# Substitutions in a minibinder against N5-carboxyaminoimidazole ribonucleotide mutase

The binder covered a surface of bacterial N5-carboxyaminoimidazole ribonucleotide mutase formed by helices and neighbouring loops, where nonpolar side chains lay among histidines and charged residues.

Target sequence: MDSIKPIVLIMMGSDSDYDIMQETGNVLESFGVAYKMLITSAHKTPIETVEYIRKYEDEGVEVFICGAGMAAHLAGVTASYTLMPVIGVPLNSTSSTLGGIDALLSTLQMPGGIPVATMAIGKAGAKNAAIFAVQILAKKYPYLQSRLQEYRDGLRNDLAGKGKRLQ

Starting binder, 68 residues: DREALEERVVAHTRRLAEGMTIEELERLASMTRALVRRSEREGNEEASVAHTRIMDPFLEAIERKAAQ

Predicted starting complex, target first:
């Protein structure tokens, strides 16, 4: 099972983030993009986190997606230790009093020159992170362009169907 | 082996730092220093030392480039 070389690495800060970040994995799978998911704490275990970044980049990862909770630095640390694109998904922590705004702010406040592409808080952001990763990869892998078009066509057809039902 | 793990990480960071400007390196060092200070405030000495270890290649590169 681990013989597949992932193109996207999904990292998250805790077990509690898994259900939301599984949305990212589900979308990547639907596009046929190889990925791996793992849990790591950039704050508590930074050496291990940087080694994951190094190892999986050496194995062929081209995009990193990081789910980060309250005051989490996972996306920022990842962006510091790779030249590959890093996409941040701010997550609402169970201990957060701000509904994930603190995670959003920590992801957005990268120094100039070291960006994180920050998505919306939570499940919508997790889904859009995967789609954005596919858009990046489609510049290198043109067959993903057709799959993105099919995805967009499906959104239009779904909205049209909902409108007819309400009429 | 922990020491071998840390050496691989440090070597990787050195390779990245070689291609960076002093300005970029200073920004990365500043961000990492904030993580060191947070770990110290939380009493997490192991994390503080680890953050310092991975910051050192940025500081070394600044010194080398400034001496040129």
């Amino acid at each position: 099972m681990d013989s597949i070389k992932p193109i996207v690495l999904i990292m998250m800060g805790s077990d509690s983030d898994y259900d939301i970040m599984q949305e990212t994995g589900n979308v990547l799978e639907s596009f046929g993009v190889a990925y791996k998911m793992l849990i790591t704490s950039a704050h508590k275990t930074p050496i291990e986190t940087v080694e994951y970044i190094r190892k999986y980049e050496d194995e062929g990862v081209e995009v990193f997606i990081c789910g980060a909770g309250m005051a989490a630095h996972l996306a920022g640390v990842t962006a510091s230790y790779t030249l590959m694109p890093v996409i941040g998904v701010p997550l609402n922590s169970t201990s957060s009093t701000l509904g994930g705004i603190d995670a959003l702010l920590s992801t957005l406040q990268m120094p100039g020159g070291i960006p994180v592409a920050t998505m919306a808080i939570g499940k919508a952001g997790a889904k859009n992170a995967a789609i954005f990763a596919v858009q990046i990869l489609a510049k290198k892998y043109p067959y993903l362009q057709s799959r993105l078009q099919e995805y967009r066509d499906g959104l239009r057809n779904d909205l049209a169907g909902k409108g007819k039902r309400l009429q | 082996d922990r020491e071998a793990l840390e050496e691989r990480v440090v070597a990787h960071t050195r390779r990245l730092a070689e291609g960076m400007t002093i300005e970029e390196l200073e920004r990365l060092a500043s961000m990492t220093r904030a993580l060191v200070r947070r770990s110290e405030r939380e009493g997490n000495e192991e994390a503080s030392v680890a953050h310092t270890r991975i910051m050192d290649p940025f500081l070394e590169a600044i010194e080398r480039k400034a001496a040129q």

The structures were modelled, and every verdict on binding was a prediction drawn from them, not a measurement.

Binder helix 1 ran from target I47, E48 and E51 to Y81. Helix 2 reached from the target's P111–I114 loop past H73 to H43, and helix 3 lay over target P46 and I47. Each trial modified the best design so far, called the reference, which was replaced only when a variant improved on it.

## 1. L35->F

Judged against the reference, the L35->F variant's predicted hold on the target was neither firmer nor looser. In helix 2, phenylalanine kept leucine's contact with target H73 and also reached V77, but the added contact brought no evident advantage.

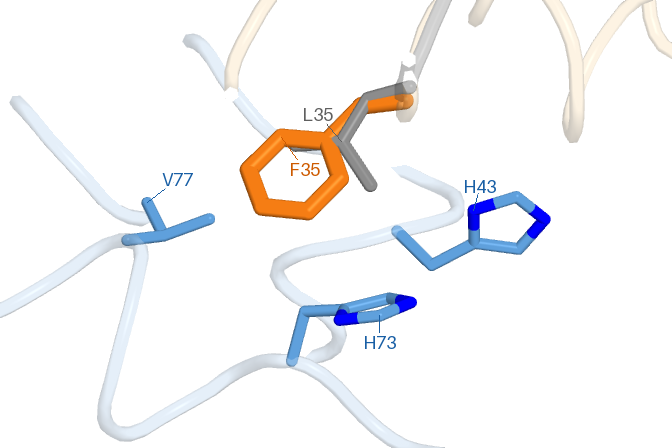
L35->F near target H43, H73 and V77, with the old side chain gray, the new one orange and target residues blue. Throughout, dashed lines are the polar contacts of just the one model drawn; the discussion ignores those that don't recur across predictions.

## 2. L5->F

With L5->F, the predicted interaction with the target suffered. The helix 1 leucine had rested against target I47 and E51, whereas the variant could not be placed reliably. A rigid aromatic ring may have fitted that space poorly.

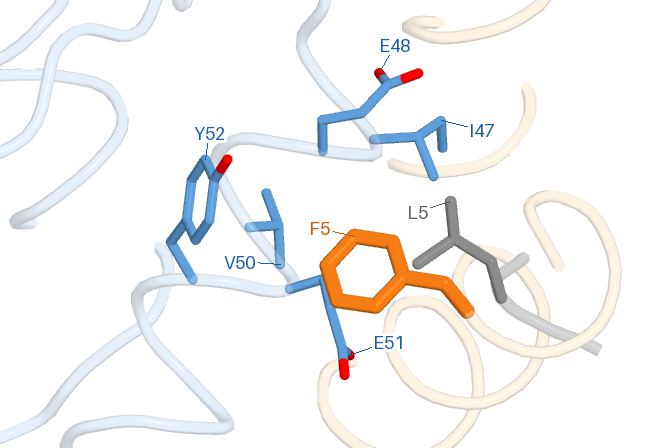
L5->F, laid onto the reference pose, near target I47, E48, V50 and E51.

## 3. E24->Q

E24->Q left the binder's modelled hold tighter, and the variant became the reference. The helix 2 glutamate had made no lasting target contact, while glutamine hydrogen-bonded to the backbone of target G112 and lay against I114. Its amide can donate a hydrogen bond, as a carboxylate cannot, which probably suited this loop. Binder R27 lost its contacts with target G112, while binder M31 and L35 gained target H73 and H43, respectively.

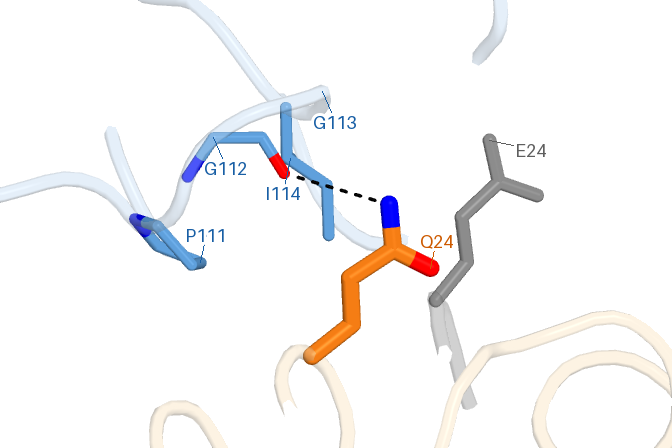
E24->Q beside target P111, G112, G113 and I114.

## 4. I54->L

I54->L appeared to improve predicted binding and was carried forward. Both helix 3 side chains touched target P46 and I47, and binder V9 gained contact with target E51. Leucine's different branching or greater preference for helices may have helped, although the contacts did not settle this.

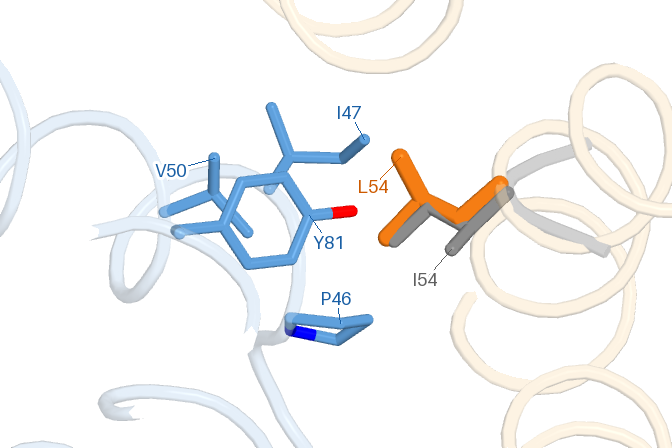
I54->L near target P46, I47, V50 and Y81.

## 5. H12->L, M20->L and E42->Q

Modelled with the target, the variant carrying H12->L, M20->L and E42->Q was seemingly a far weaker binder. Previously, H12 in helix 1 had met target R54, loop residue M20 had grazed target S80, and E42 in helix 2 had hydrogen-bonded to target H43. No dependable complex emerged, and the loss could not be assigned to any one substitution.

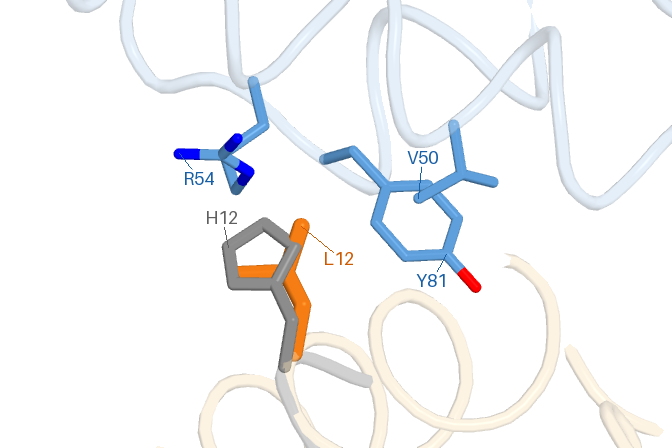
H12->L, laid onto the reference pose, near target V50, R54 and Y81.

## 6. H51->M

Relative to the reference, the H51->M variant's computed hold was far looser. The helix 3 histidine had hydrogen-bonded to the backbone of target H43 and contacted H43 and P46. With methionine, the binding mode was uncertain, plausibly because its side chain lacked a comparable hydrogen-bonding group.

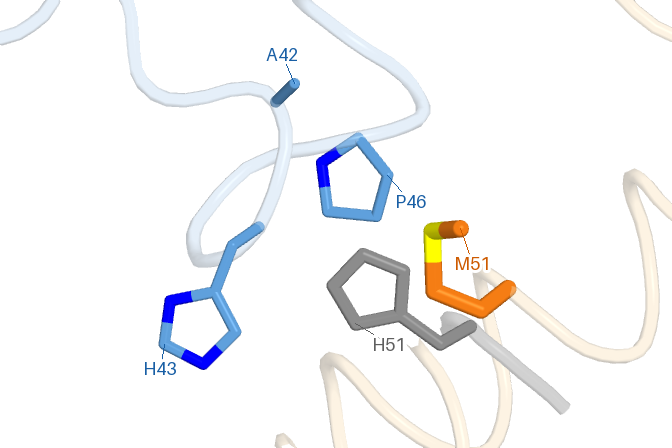
H51->M beside target A42, H43 and P46.

## 7. R8->H

The modelled interaction between the target and the R8->H variant suffered. In helix 1, arginine had formed a salt bridge with target E51 despite the like charge of nearby target R54. Histidine instead touched and hydrogen-bonded to that arginine, and binder R38 lost its bond to the backbone of target A71. The new contacts apparently did not repay these losses.

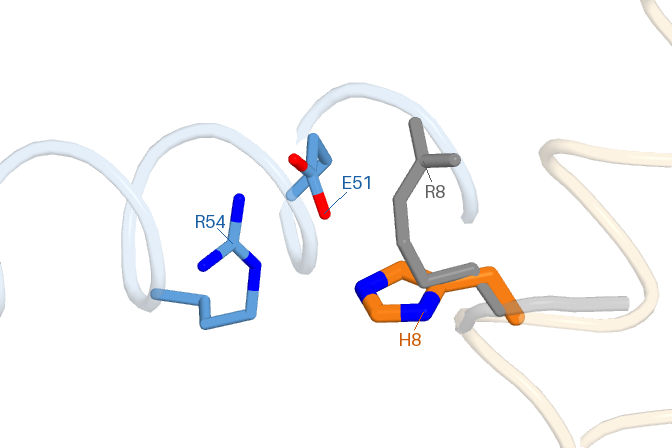
R8->H with target E51 and R54.

## 8. E6->F

E6->F left the predicted hold far looser than that of the reference. The helix 1 glutamate had leaned on target I47, and the variant had no reliable placement. Phenylalanine might seem a natural partner for isoleucine, so that contact did not explain the result.

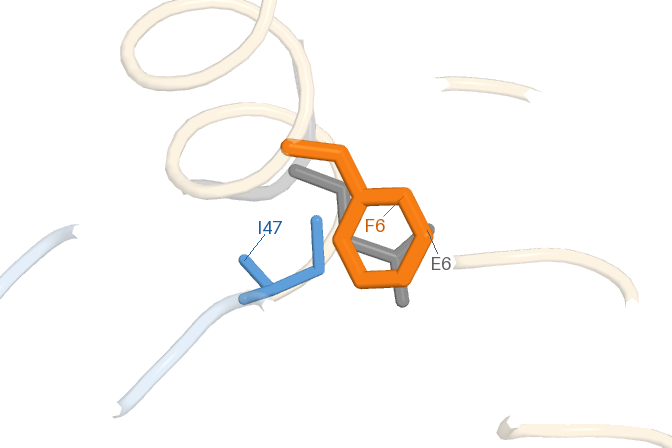
E6->F beside target I47.

## 9. T13->W

T13->W appeared to impair predicted binding severely. The helix 1 threonine had both touched and hydrogen-bonded to target Y81, whereas tryptophan gave no convincing complex. The substitution removed a hydroxyl and probably introduced more bulk than the site could take.

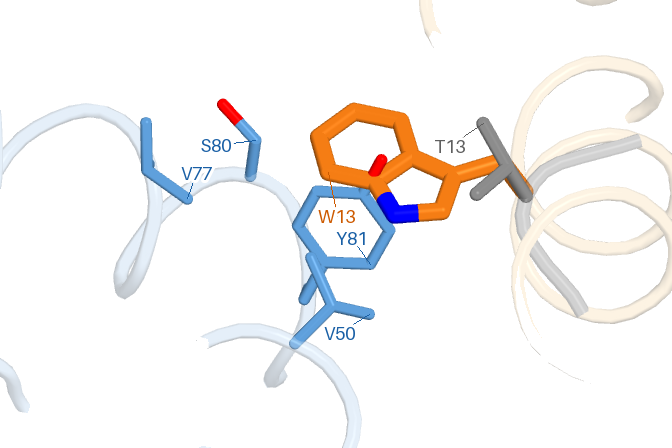
T13->W, laid onto the reference pose, near target V50, V77, S80 and Y81.

## 10. R2->F

In the model, the R2->F variant was seemingly a much weaker binder. Arginine, near the start of helix 1, had formed a salt bridge with target E48. The variant's position on the target was unresolved, perhaps because an uncharged ring could not replace that pairing.

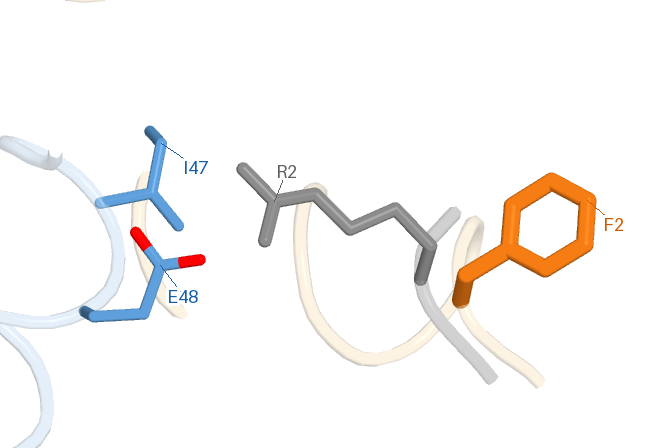
R2->F, laid onto the reference pose, near target I47 and E48.

## 11. R38->N

Judged against the reference, the R38->N variant's predicted hold was looser. From helix 2, arginine had lain against target H43 and hydrogen-bonded to both it and the backbone of target A71. Asparagine only brushed the histidine and was probably too short to make those bonds.

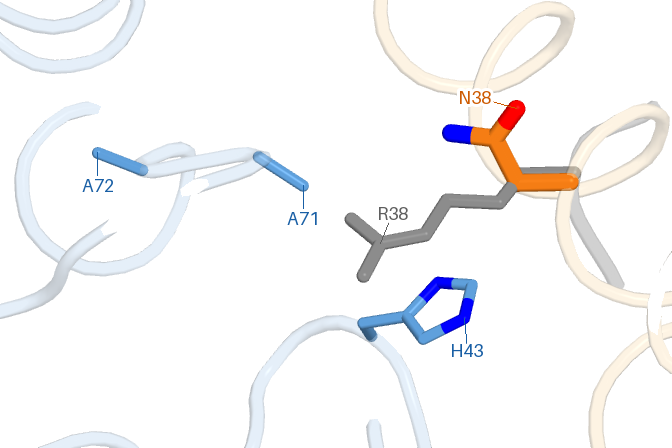
R38->N near target H43, A71 and A72.

## 12. L54->F

The computed interaction suffered greatly with L54->F. Leucine in helix 3 had sat against target P46 and I47, but the variant could not be positioned with confidence. Since isoleucine had also been accommodated, the site seemed to accept branched aliphatic groups more readily than a larger ring.

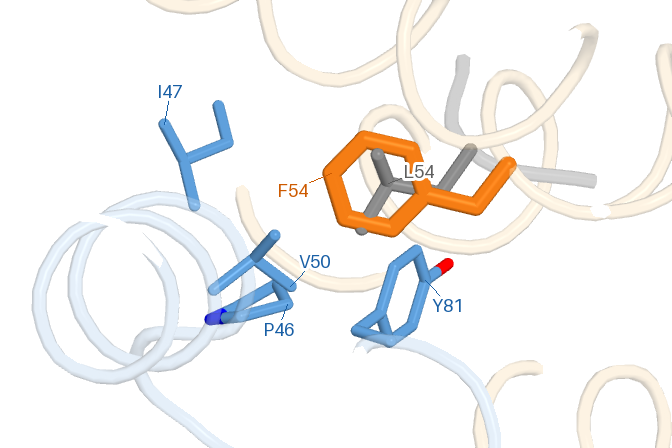
L54->F near target P46, I47, V50 and Y81.

## 13. R38->Y

R38->Y left the modelled hold looser. Tyrosine in helix 2 still touched target H43 but lacked arginine's hydrogen bonds to it and to target A71. Binder E42 also parted from target H43, and binder V9 from target E51. Together with the asparagine result, this suggested that the position needed both reach and suitably placed hydrogen-bond donors.

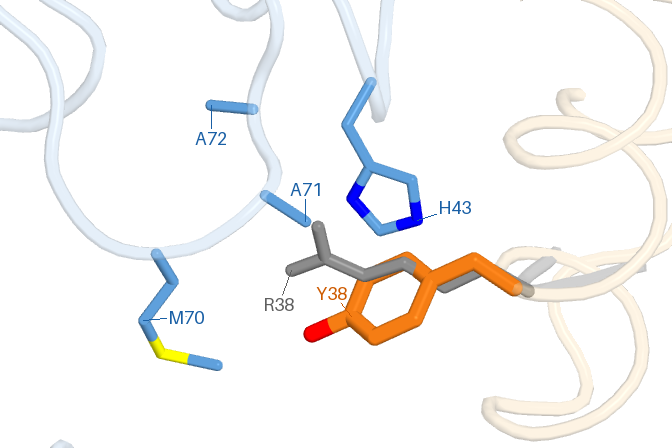
R38->Y near target H43, M70, A71 and A72.

## 14. L16->F

L16->F appeared to have essentially no effect on predicted binding. Phenylalanine in helix 1 kept the contact with target Y81 and extended to T82 and L83, while binder R8 met target R54. Binder T13, however, lost its hydrogen bond to target Y81, which may have offset the gains.

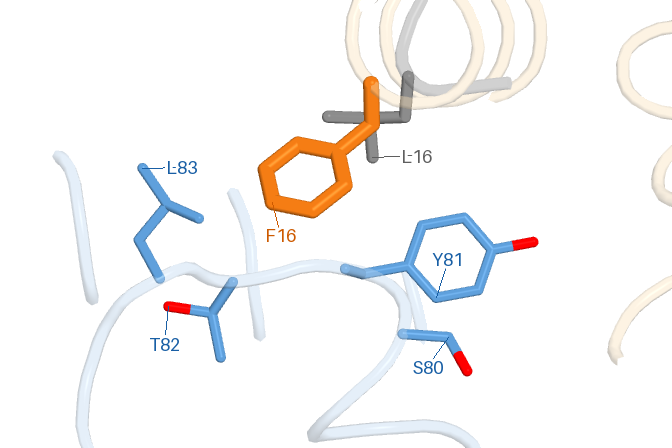
L16->F beside target S80, Y81, T82 and L83.

## 15. R27->Q, A47->L and L54->P

The variant combining R27->Q, A47->L and L54->P was modelled as a far weaker binder. R27 in helix 2 had touched target P111; in helix 3, A47 had met target K44, and L54 had met target P46 and I47. No trustworthy pose remained. Proline may have disrupted helix 3, but its effect was not isolated.

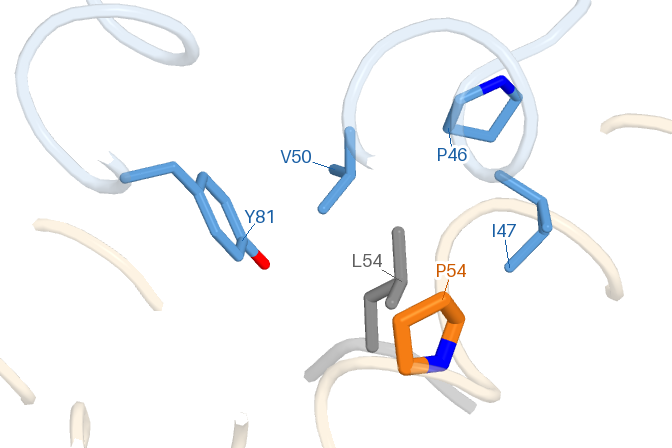
L54->P, laid onto the reference pose, near target P46, I47, V50 and Y81.

## 16. H51->N

The H51->N variant's predicted hold was firmer, making it the new reference. In helix 3, asparagine no longer pressed against target H43 but preserved the bond to its backbone and the contact with target P46. Binder S39 gained a bond to the same backbone, and binder M31 and L35 reached target G76 and A42, respectively. Binder R8 lost its salt bridge to target E51 and its proximity to target R54, and binder V9 also left target E51. A smaller side chain that, unlike methionine, retained the hydrogen bond may have let helix 2 settle closer.

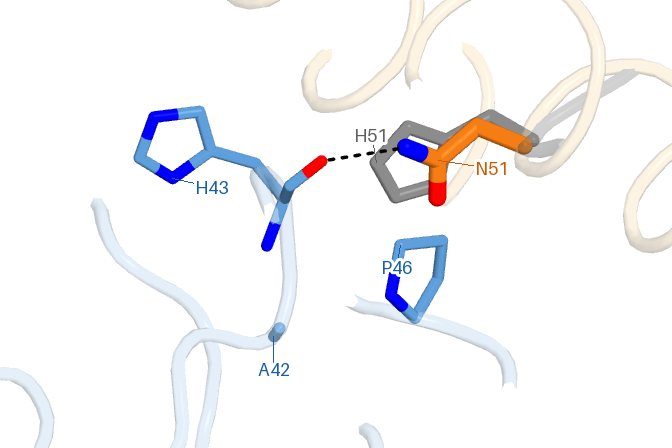
H51->N beside target A42, H43 and P46.

## 17. L16->R, L54->I and F58->I

The predicted interaction was essentially unaffected by L16->R, L54->I and F58->I together. In helix 1, arginine kept contact with target Y81, bonded to its backbone and formed a salt bridge with target E57. In helix 3, I54 retained target P46 and I47, while I58 lost phenylalanine's faint touch on target Y81. Binder H12 and E23 gained target R54 and P111, respectively, and binder M31 lost target V77. Gains and losses may have cancelled.

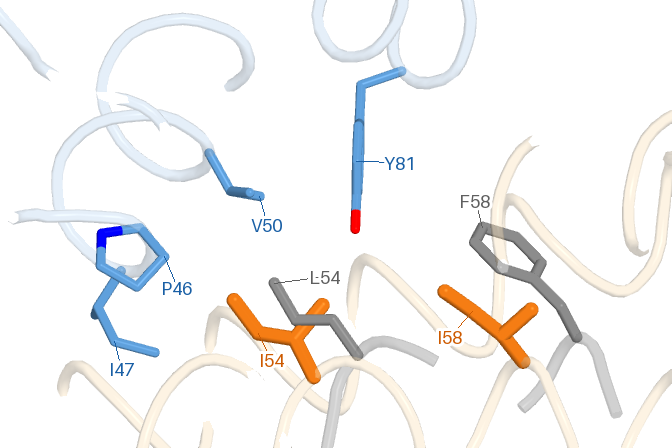
L54->I and F58->I near target P46, I47, V50 and Y81.

## 18. R27->H, T32->Y and L35->F

R27->H, T32->Y and L35->F left the computed hold tighter, and all three helix 2 substitutions entered the reference. H27 kept target P111 and exchanged a backbone bond at target Q109 for contact with M110. Y32 skimmed target P46, V50, V77 and Y81, where threonine had made no consistent contact. F35 added target V77 to A42, H43 and H73, while binder S39 lost its backbone bond to target H43. Broader packing probably helped, but no single substitution could be credited; L35->F alone had been neutral in the starting design.

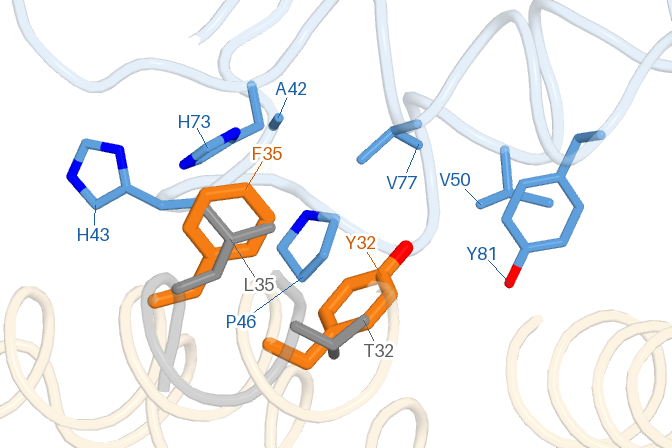
L35->F and T32->Y near target A42, H43, P46, V50, H73, V77 and Y81.

## 19. H27->V, M31->Y and F35->M

H27->V, M31->Y and F35->M together appeared to impair predicted binding. Along helix 2, V27 kept target P111 but lost M110, Y31 kept target H73 but traded V77 for G76, and M35 kept target A42, H43 and H73 but lost V77. Binder S39 regained its backbone bond to target H43. Reduced nonpolar packing was a plausible cause, although the individual effects were not separable.

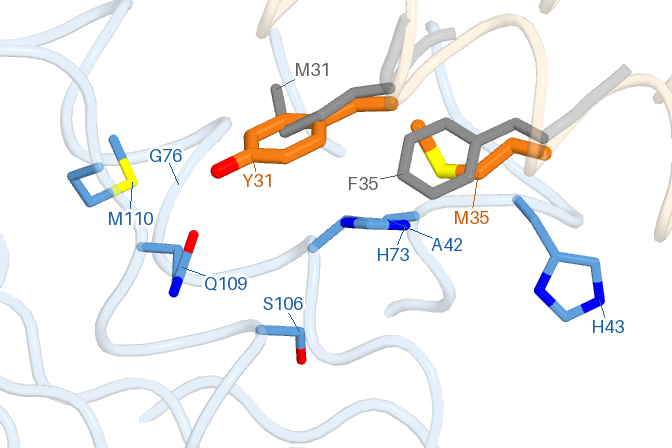
F35->M and M31->Y near target A42, H43, H73, G76 and M110.

## Final design and preferences of the target

The best design came from trial 18 and was predicted to bind far better than the start, with a confidently modelled interface. It carried E24->Q, R27->H, T32->Y, L35->F, H51->N and I54->L.

Final sequence: DREALEERVVAHTRRLAEGMTIEQLEHLASMYRAFVRRSEREGNEEASVANTRLMDPFLEAIERKAAQ

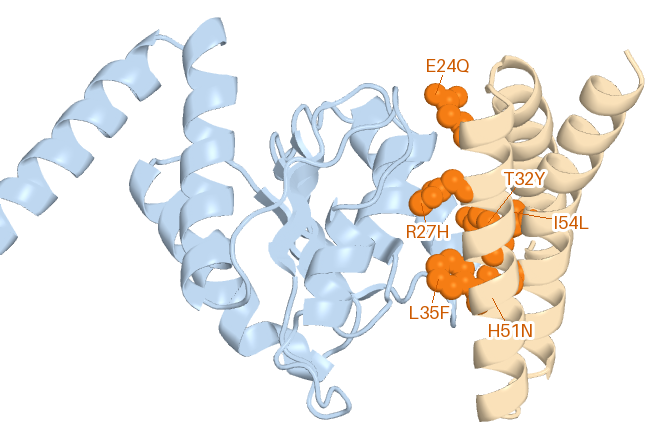
The final complex, with the target pale blue, the binder pale orange and side chains that differ from the start as orange spheres.

At the target's loops, the predictions favored hydrogen-bonding side chains of suitable length: amides at binder positions 24 and 51 for the backbones of target G112 and H43, and arginine at binder position 38 beside target H43. Against target P46 and I47, they favored leucine at binder position 54. As a group, binder H27, Y32 and F35 extended the packing towards target M110 and V77. Along helix 1, the predictions supported keeping R2 opposite target E48, L5 and E6 against target I47, and the small, polar T13 at target Y81, whereas binder position 16 was more tolerant.

The predictions disfavored the aromatic replacements tried at binder positions 2, 5, 6, 13, 38 and 54, as well as histidine at 8, asparagine at 38 and methionine at 51. Extra contacts alone did not ensure better predicted binding; the favored side chains seemed to be those that fitted the available space and met the target's exposed polar groups.